Side-chain swaps in a minibinder against a YdhG-like protein

The target was a YdhG-like domain-containing protein from Bacteroidota.

Target sequence: MEDELSPLDAYFAARPEPERSCLHFLRRLILQLDPAMTEAWKYRMPFYYLHGKMFCYLRHHRQYRQPYIGIMEGRRLSHPLLLAEGRARVRILLVDPHQDLDAGTISSILLEARRFYPN

Starting binder sequence: MPTLDEIANNPELHAKVIEKIDKYQEERKKLRKEHGGKNTKEFKKAVKKLKKKYGIPGLIDLLGPDYFEQ

Computed backbone of the complex, before any changes:
């Protein structure tokens, strides 16, 4: 009867602060990157699609205890902040939720990745 | 091995992959409890066998090792 949280909305609500606010910030930043960006629930995490293809996803890194953005075409980028951790294609960008978020740097990296997604 | 996109675009395959991941994670939790929550040599060996049982090594190449560690 009352509002039901989708698994995706529950994911964003479940993390403790400061990670929860960080994840909401990253969610907005990704969705605002391009009006064609859409959000889906895949592999038990939020995925972002651009022009019918997977663009990135959000997840918590258990070892670093930080959220991260998994950038699907990340291997085509050469930014020093990107980590492979044995992934063949995806590169990850760790985000420290205990520090002021560098929206400019995050957006710059995502905009370079967007160049691989012509409409 | 199919890509992340190919798995996700096939609902039946996606559900099967998620089921394998869930079973792996559930059994890994039990295994960790049986070993006192410690990363002993015996626990690591048992986890390696468990990963092979559920096809996890191939998925690690796609999602990274962090996805499969609790």
């Amino acid at each position: 009867m009352e509002d039901e949280l989708s698994p995706l909305d529950a994911y964003f609500a479940a993390r403790p602060e400061p990670e929860r606010s960080c994840l909401h910030f990253l969610r907005r930043l990704i969705l605002q990157l391009d009006p064609a960006m859409t959000e889906a629930w895949k592999y038990r995490m939020p995925f972002y699609y651009l022009h019918g293809k997977m663009f990135c996803y959000l997840r918590h890194h258990r070892q670093y205890r930080q959220p991260y953005i998994g950038i699907m075409e990340g291997r085509r980028l050469s930014h020093p902040l990107l980590l492979a951790e044995g992934r063949a294609r995806v590169r990850i960008l760790l985000v420290d939720p205990h520090q002021d978020l560098d929206a400019g740097t995050i957006s710059s990296i995502l905009l370079e990745a967007r160049r691989f997604y012509p409409n | 091995m199919p890509t992340l996109d190919e798995i996700a675009n096939n609902p039946e395959l996606h559900a099967k992959v998620i089921e394998k991941i869930d079973k792996y994670q559930e059994e890994r939790k039990k295994l960790r409890k049986e070993h006192g929550g410690k990363n002993t040599k015996e626990f690591k060996k048992a986890v390696k066998k468990l990963k092979k049982k559920y096809g996890i090594p191939g998925l690690i190449d796609l999602l990274g090792p962090d996805y499969f560690e609790q």

All structures and changes in binding described here were computed predictions, not laboratory measurements.

The first candidate combined Leu63Asn, in the binder's fourth helix, with Pro65Asn, in the following loop. The Leu63 backbone had hydrogen-bonded to target Arg87, while Pro65 had only grazed target Glu85. With these swaps, the modelled complex seemed far more loosely bound, and the starting design remained the incumbent. The variant could not be placed reliably on the target. Replacing a hydrophobic residue and a rigid proline with asparagines may have unsettled this segment.

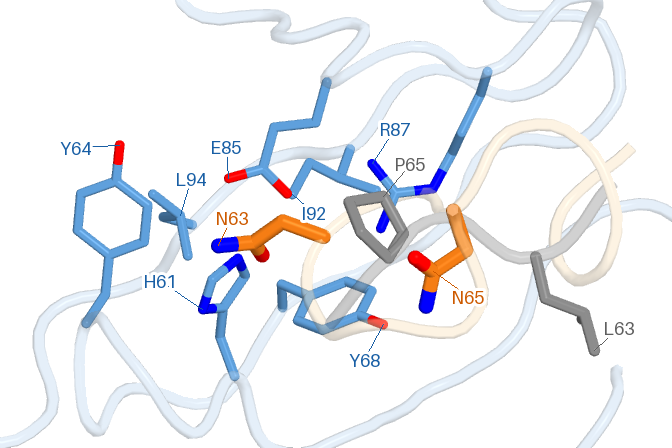
Leu63Asn and Pro65Asn laid onto the incumbent's pose near target Glu85 and Arg87, with old side chains gray, new ones orange and target residues blue. Dashes in these pictures mark polar contacts in a single prediction; the text follows the consensus of the predictions, so the two can differ.

Gly64Glu and Glu69His both altered the binder's C-terminal loop, where the old residues had lightly touched target Arg87 and Arg62, respectively. The variant was predicted to perform far worse than the incumbent and was dropped. Glu64 formed salt bridges with target Arg59 and Arg87 and lay against target Tyr68, while His69 found no lasting partner. Binder Asp61 lost its backbone hydrogen bond to target Ala88, so the new charge pairs may have come at the cost of a loop shape that glycine allowed.

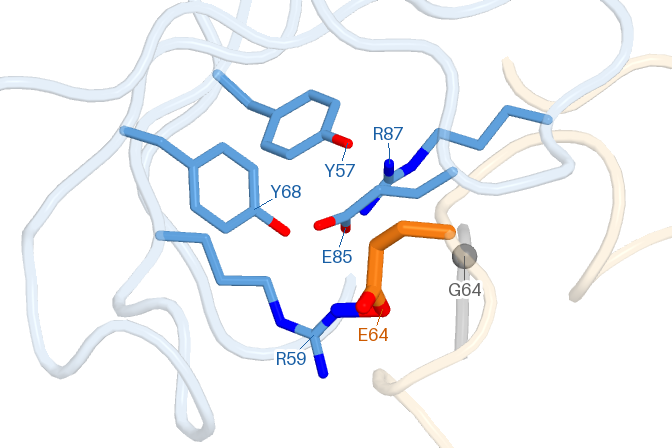
Gly64Glu beside target Arg59, Tyr68 and Arg87.

Another candidate paired His14Phe, in the second helix, with Glu69Trp. His14 had rested against target Lys42 and Tyr43 and hydrogen-bonded to the Tyr43 backbone, whereas Glu69 had been peripheral. The pair severely impaired predicted binding and was discarded. No dependable bound arrangement emerged. Phenylalanine cannot supply histidine's hydrogen bond, although the bulky tryptophan could also have been responsible.

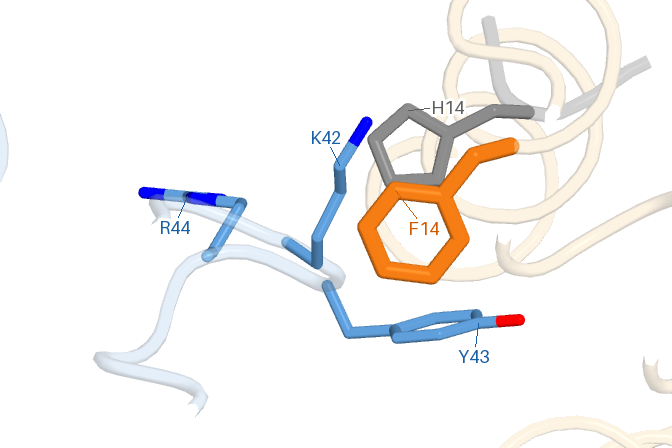
His14Phe laid onto the incumbent's pose near target Lys42, Tyr43 and Arg44.

Pro2Leu, near the N-terminus, and Arg28Lys, in the second helix, replaced residues with no persistent target contact. The variant was expected to bind about as tightly as the incumbent, which was retained. Neither new residue engaged the target, which probably explains the tolerance, although binder Asp5 lost its salt bridge to target Arg89.

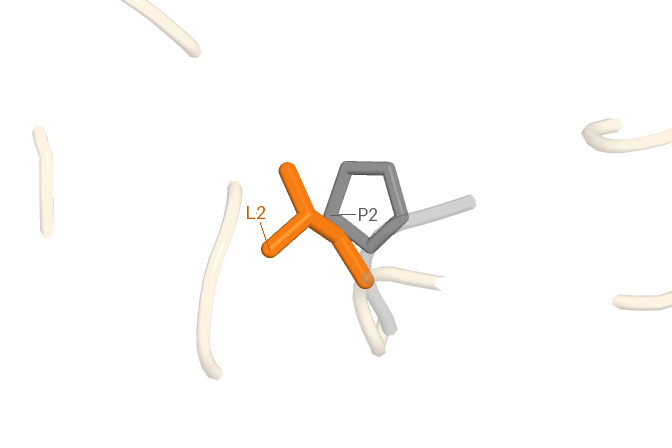
Pro2Leu, with no target residue near enough to be drawn.

Asp66Arg and Tyr67Arg changed neighbors in the C-terminal loop. Asp66 had touched target His61, hydrogen-bonded to target Tyr68 and paired with target Arg87, close to the like charge of target Glu85. Tyr67 had lain against target Tyr43, Met45 and Arg59, hydrogen-bonding to the Tyr43 backbone. With both swaps, the predicted complex seemed much looser, and neither was kept. The binder's position was uncertain, but losing the aromatic ring while adding positive charge near the target's arginines was a plausible cause.

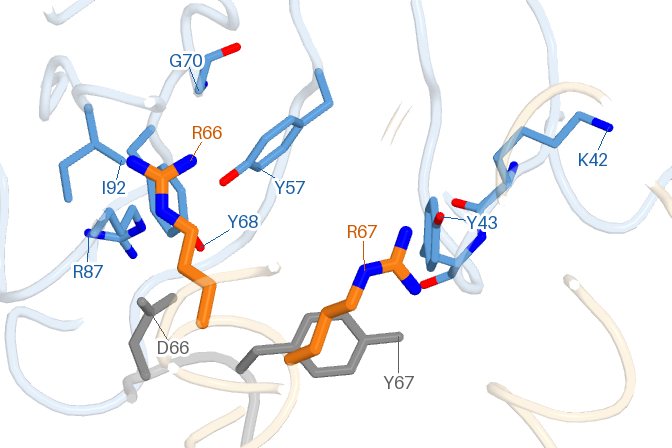
Asp66Arg and Tyr67Arg laid onto the incumbent's pose near target Tyr43, Tyr57, Tyr68 and Arg87.

Ala8Arg, in the first helix, came with Gln70Tyr at the C-terminus. Ala8 had sat against target Lys42 and Tyr43 with a backbone hydrogen bond to Lys42, and the Gln70 backbone had bonded to target Arg62. Against the target, the modelled variant performed far worse than the incumbent and was rejected. It had no convincing placement. Arginine may have been too large for alanine's space and repelled by target Lys42, though its effect was not separated from the tyrosine's.

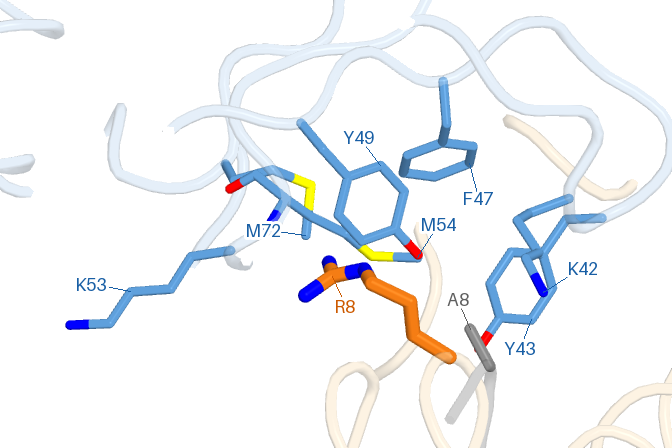
Ala8Arg laid onto the incumbent's pose near target Lys42, Tyr43 and Met54.

Tyr67Asp replaced the loop's tyrosine ring, this time alongside Asp61Gln in the fourth helix, where the Asp61 backbone had bonded to that of target Ala88. The swaps impaired predicted binding and were set aside. Asp67 formed a salt bridge with target Arg59 and a hydrogen bond with target Tyr68, while Gln61 only brushed target Gly86 through Ala88. The new polar contacts apparently did not repay the lost ring packing and backbone bond.

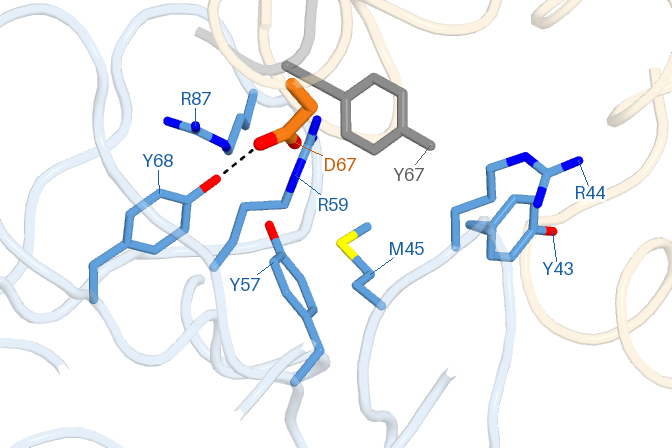
Tyr67Asp near target Tyr43, Met45, Arg59 and Tyr68.

Ile18Phe enlarged a second-helix residue that had leaned on target Tyr43, while Gln70Ser shortened the terminal residue beside target Arg62. The variant was expected to bind more weakly than the incumbent and was not adopted. Phe18 reached target Tyr43 and Arg44, but Ser70 disengaged, binder Leu4 lost its packing against target Tyr43 and Met72, and binder Asp5 lost a hydrogen bond. The rigid ring may have displaced the first helix, or the loosened terminus may have mattered.

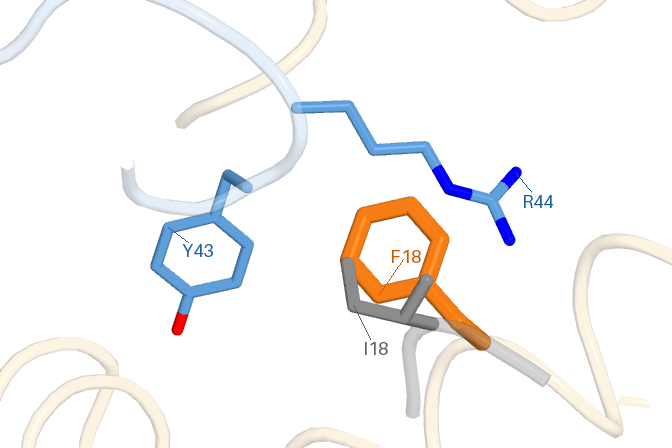
Ile18Phe beside target Tyr43 and Arg44.

Asp5Leu and Asp66Lys removed two acidic side chains. Asp5, in the first helix, had touched target Met54, hydrogen-bonded to its backbone and paired with target Arg89, while Asp66 had paired with target Arg87. With these swaps, the computed complex seemed about as tightly bound, and the incumbent stood. The binder shifted, with Leu5 meeting target Tyr49 and Lys66 hydrogen-bonding to target Gln63. Alternative contacts may thus have offset the two lost salt bridges.

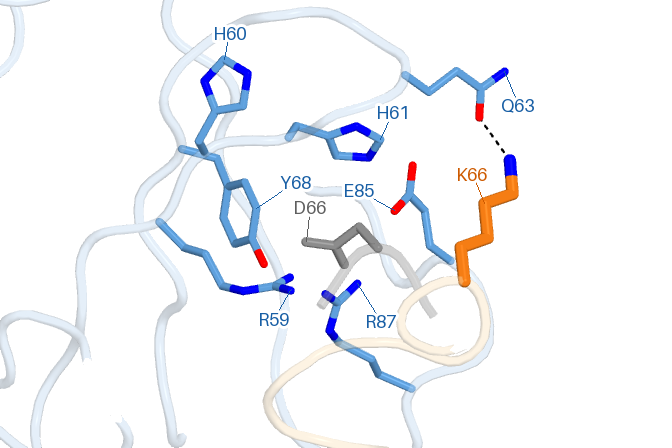
Asp66Lys near target His61, Gln63, Glu85 and Arg87.

The next candidate carried Asp5Glu and Leu63Phe. Asp5 had engaged target Met54 and Arg89, whereas Leu63 had offered only its backbone bond to target Arg87. The variant was predicted to perform better than the incumbent and replaced it, carrying both swaps forward. Glu5 kept the packing and the salt bridge. Phe63 lay against target Met45 and Arg59 and made a backbone hydrogen bond to Arg59, while binder Asp61 formed new hydrogen bonds along the target's Arg87 to Arg89 loop. The ring probably covered nonpolar surface that leucine had left open, although the swaps were not tested separately.

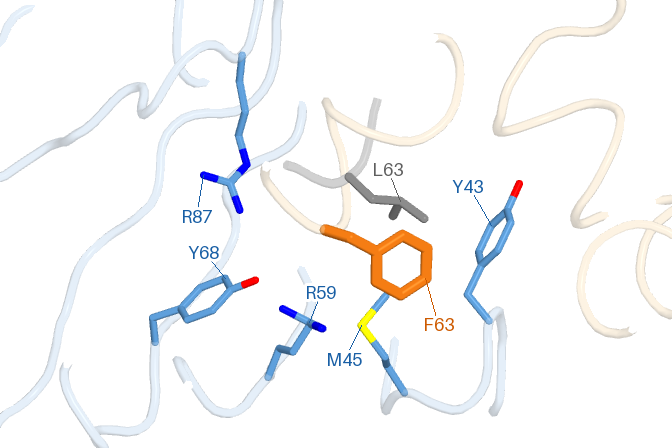
Leu63Phe near target Tyr43, Met45 and Arg59.

On this new incumbent, Leu4Phe and Glu5Asp altered the first helix. The Leu4 backbone had bonded to target Tyr43, and Glu5 had contacted target Met54 and Arg89. The pair did not appreciably move predicted binding and was not kept. Phe4 added packing against target Tyr43, and Asp5 bonded to the target Met54 backbone without the salt bridge. This suggested that either acid served at position 5, unless Phe4 masked a loss.

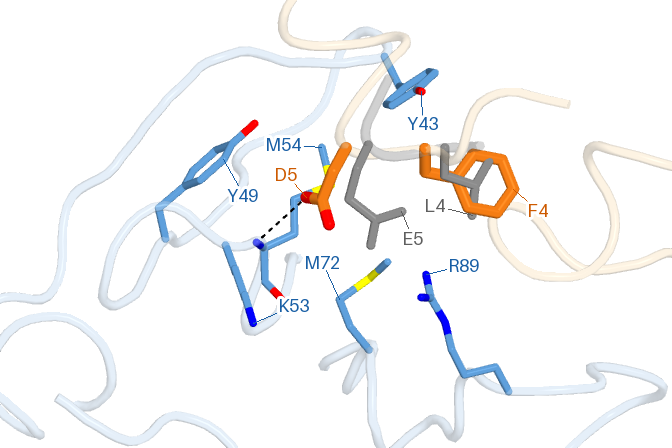
Leu4Phe and Glu5Asp near target Tyr43, Met54 and Arg89.

Ile18Met was combined with Asp66His. In the incumbent, Ile18 had contacted target Tyr43 and Arg44, while Asp66 now only skimmed target His61 and Gln63. The variant was expected to bind more tightly and became the incumbent with both swaps. Met18 retained both partners, His66 rested against and hydrogen-bonded to target Gln63, and binder Phe63 gained contact with target Tyr43. Flexible methionine may have eased packing around that tyrosine, and histidine may have given the loop a firmer hold.

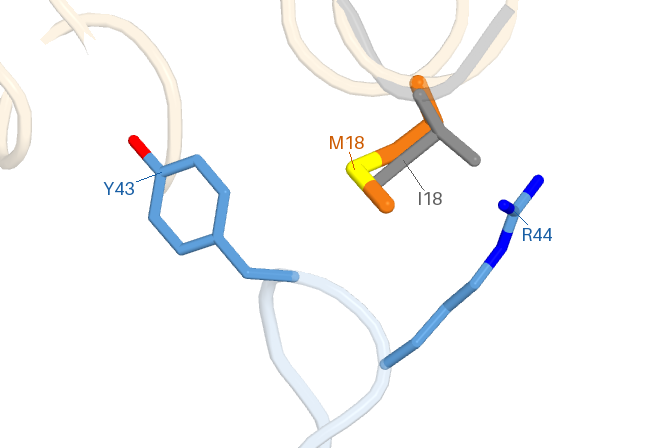
Ile18Met beside target Tyr43 and Arg44.

Glu12Lys and His14Tyr both lay in the second helix. Glu12 had no regular partner, whereas His14 had touched target Tyr43 and bonded to its backbone. With these swaps, the modelled complex seemed more loosely bound, and the incumbent was retained. Tyr14 preserved histidine's contacts and Lys12 stayed unengaged, so the local contacts did not explain the decline. Binder Ala8 lost packing against target Lys42 and Met54, perhaps because the larger ring nudged the first helix.

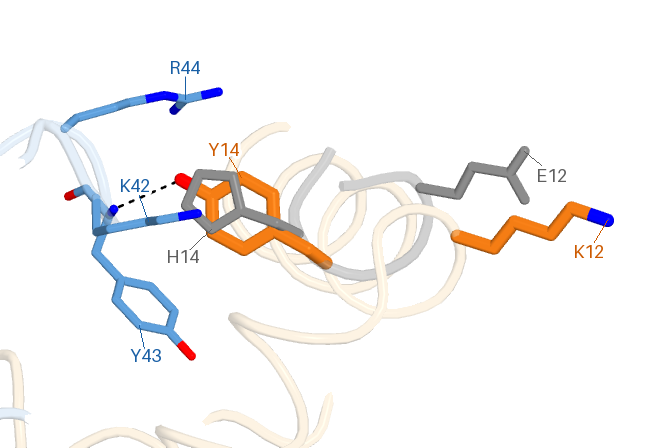
His14Tyr and Glu12Lys, shown with target Lys42, Tyr43 and Arg44.

Glu5Trp and Gln70Ala changed opposite ends of the binder. Glu5 had touched target Met54 and paired with target Arg89, and Gln70 had rested on target Arg62. In the prediction, the variant performed worse than the incumbent and was dropped. Trp5 still met target Met54 but could not form the salt bridge, Ala70 lost contact, and binder Ala8 no longer pressed against target Lys42. Since other candidates had tolerated losing that bridge, tryptophan's bulk or the shortened terminal side chain seemed the likelier cause.

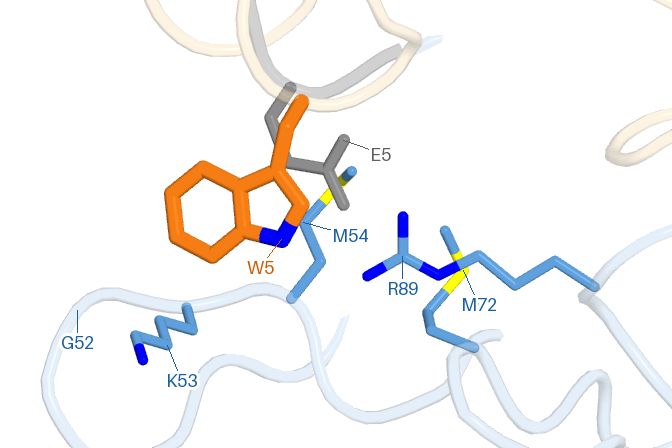
Glu5Trp near target Lys53, Met54 and Arg89.

Met18Ile and Phe63Leu restored two starting residues. Met18 had contacted target Tyr43 and Arg44, and Phe63 had covered target Tyr43 and Met45 while bonding through its backbone to target Arg59. The swaps greatly impaired predicted binding and were discarded. Ile18 kept only target Tyr43, Leu63 kept only target Met45, and binder Ala8 also lost packing. Methionine and phenylalanine apparently filled the region around target Tyr43 better, though their separate shares remained unknown.

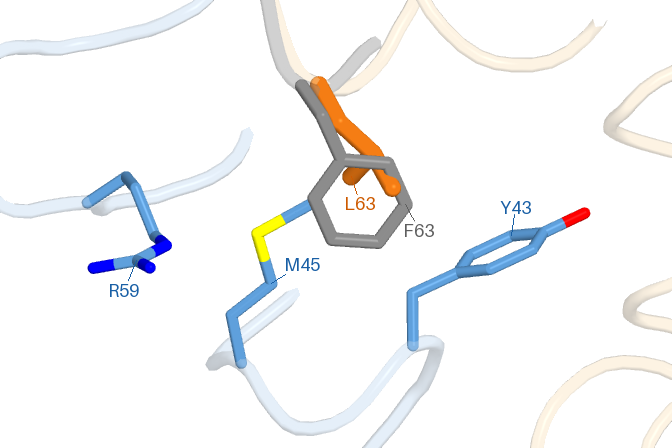
Phe63Leu near target Tyr43, Met45 and Arg59.

Asn9Asp, in the first helix, accompanied Leu62Asp, in the fourth. Asn9 had scarcely reached target Tyr49, whereas Leu62 had nestled among target Tyr43, Met45, Phe47 and Tyr57, with a backbone bond to Tyr57. The variant was expected to bind about as tightly as the incumbent, which stayed. Asp9 hydrogen-bonded to target Tyr49, and Asp62 bonded to the backbone of target Ala88, Arg89 and Val90, as binder Asp61 had done. Binder Ile60 newly met target Tyr43, so a rearrangement of this helix may have compensated for the missing leucine.

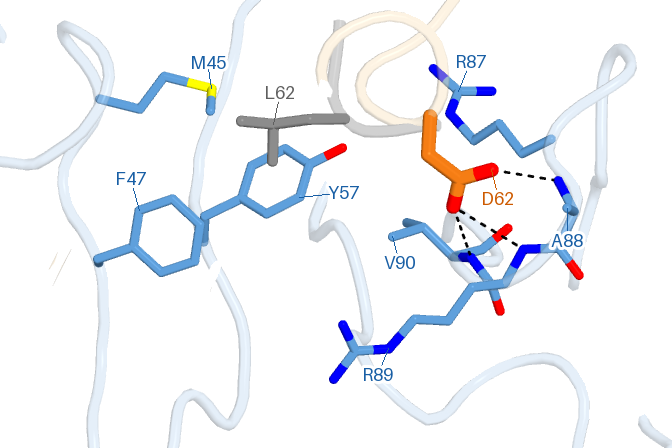
Leu62Asp with target Met45, Phe47, Tyr57 and the Arg87 to Val90 loop.

Asn39Asp, in a connecting loop, and Lys41Pro, in the third helix, replaced binder residues with no sustained target contact. With both swaps, the predicted complex seemed about as tightly bound, and neither was adopted. The new residues also stayed off the target, which probably explained the indifference.

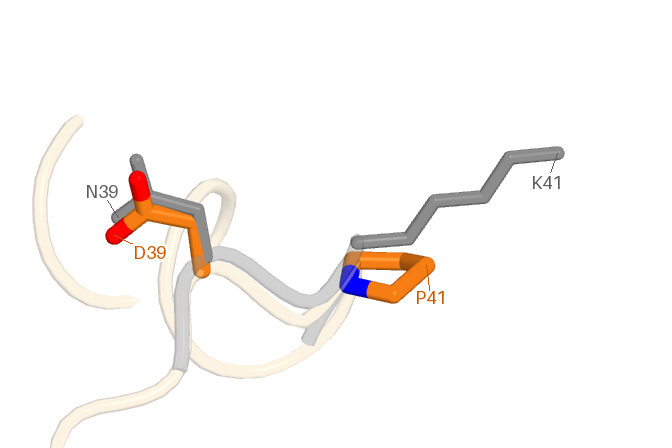
Asn39Asp and Lys41Pro, with no target residue near enough to be drawn.

The best design overall carried Asp5Glu, Ile18Met, Leu63Phe and Asp66His. It was predicted to bind far better than the starting design, with a confidently modelled interface.

Final binder sequence: MPTLEEIANNPELHAKVMEKIDKYQEERKKLRKEHGGKNTKEFKKAVKKLKKKYGIPGLIDLFGPHYFEQ

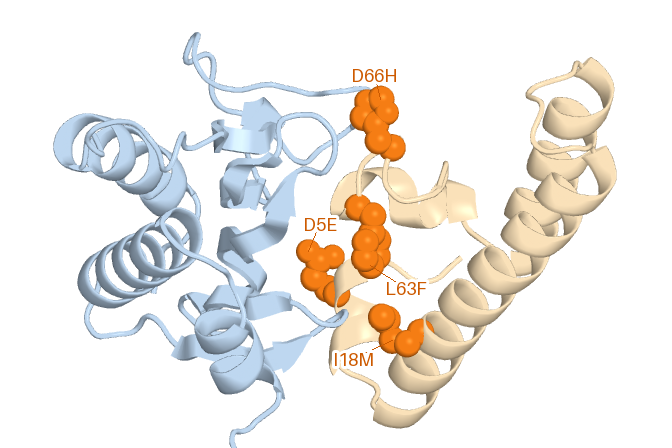
The final complex, with the target pale blue, the binder pale orange and the side chains that differ from the start as orange spheres.

The predictions favored a binder that enclosed target Tyr43 and covered the adjoining nonpolar patch at Met45. On the binder, this meant a small alanine at position 8, a compact hydrogen-bonding histidine at 14, a flexible methionine at 18 and an aromatic ring at 63, supported by Ile7 and Leu62, although aspartate was tolerated at 62. Around this core, they favored binder Asp61 against the backbone of the target's Arg87 to Val90 loop, binder His66 beside target Gln63, and binder Tyr67 and Gln70 against target Arg59 and Arg62. Acids at binder positions 5 and 22 paired with target Arg89 and Arg44, though the former bridge appeared dispensable and position 22 was never varied.

Because every candidate carried two swaps, preferences at single positions remained inferences. With that caution, the predictions favored avoiding bulky replacements at binder positions 5, 8 and 14, a rigid ring at 18, a small polar residue at 63, charged residues at 64 and 67, and a shortened side chain at 70. New salt bridges to the target's arginines were not sufficient to improve predicted binding, and swaps away from the interface made little difference.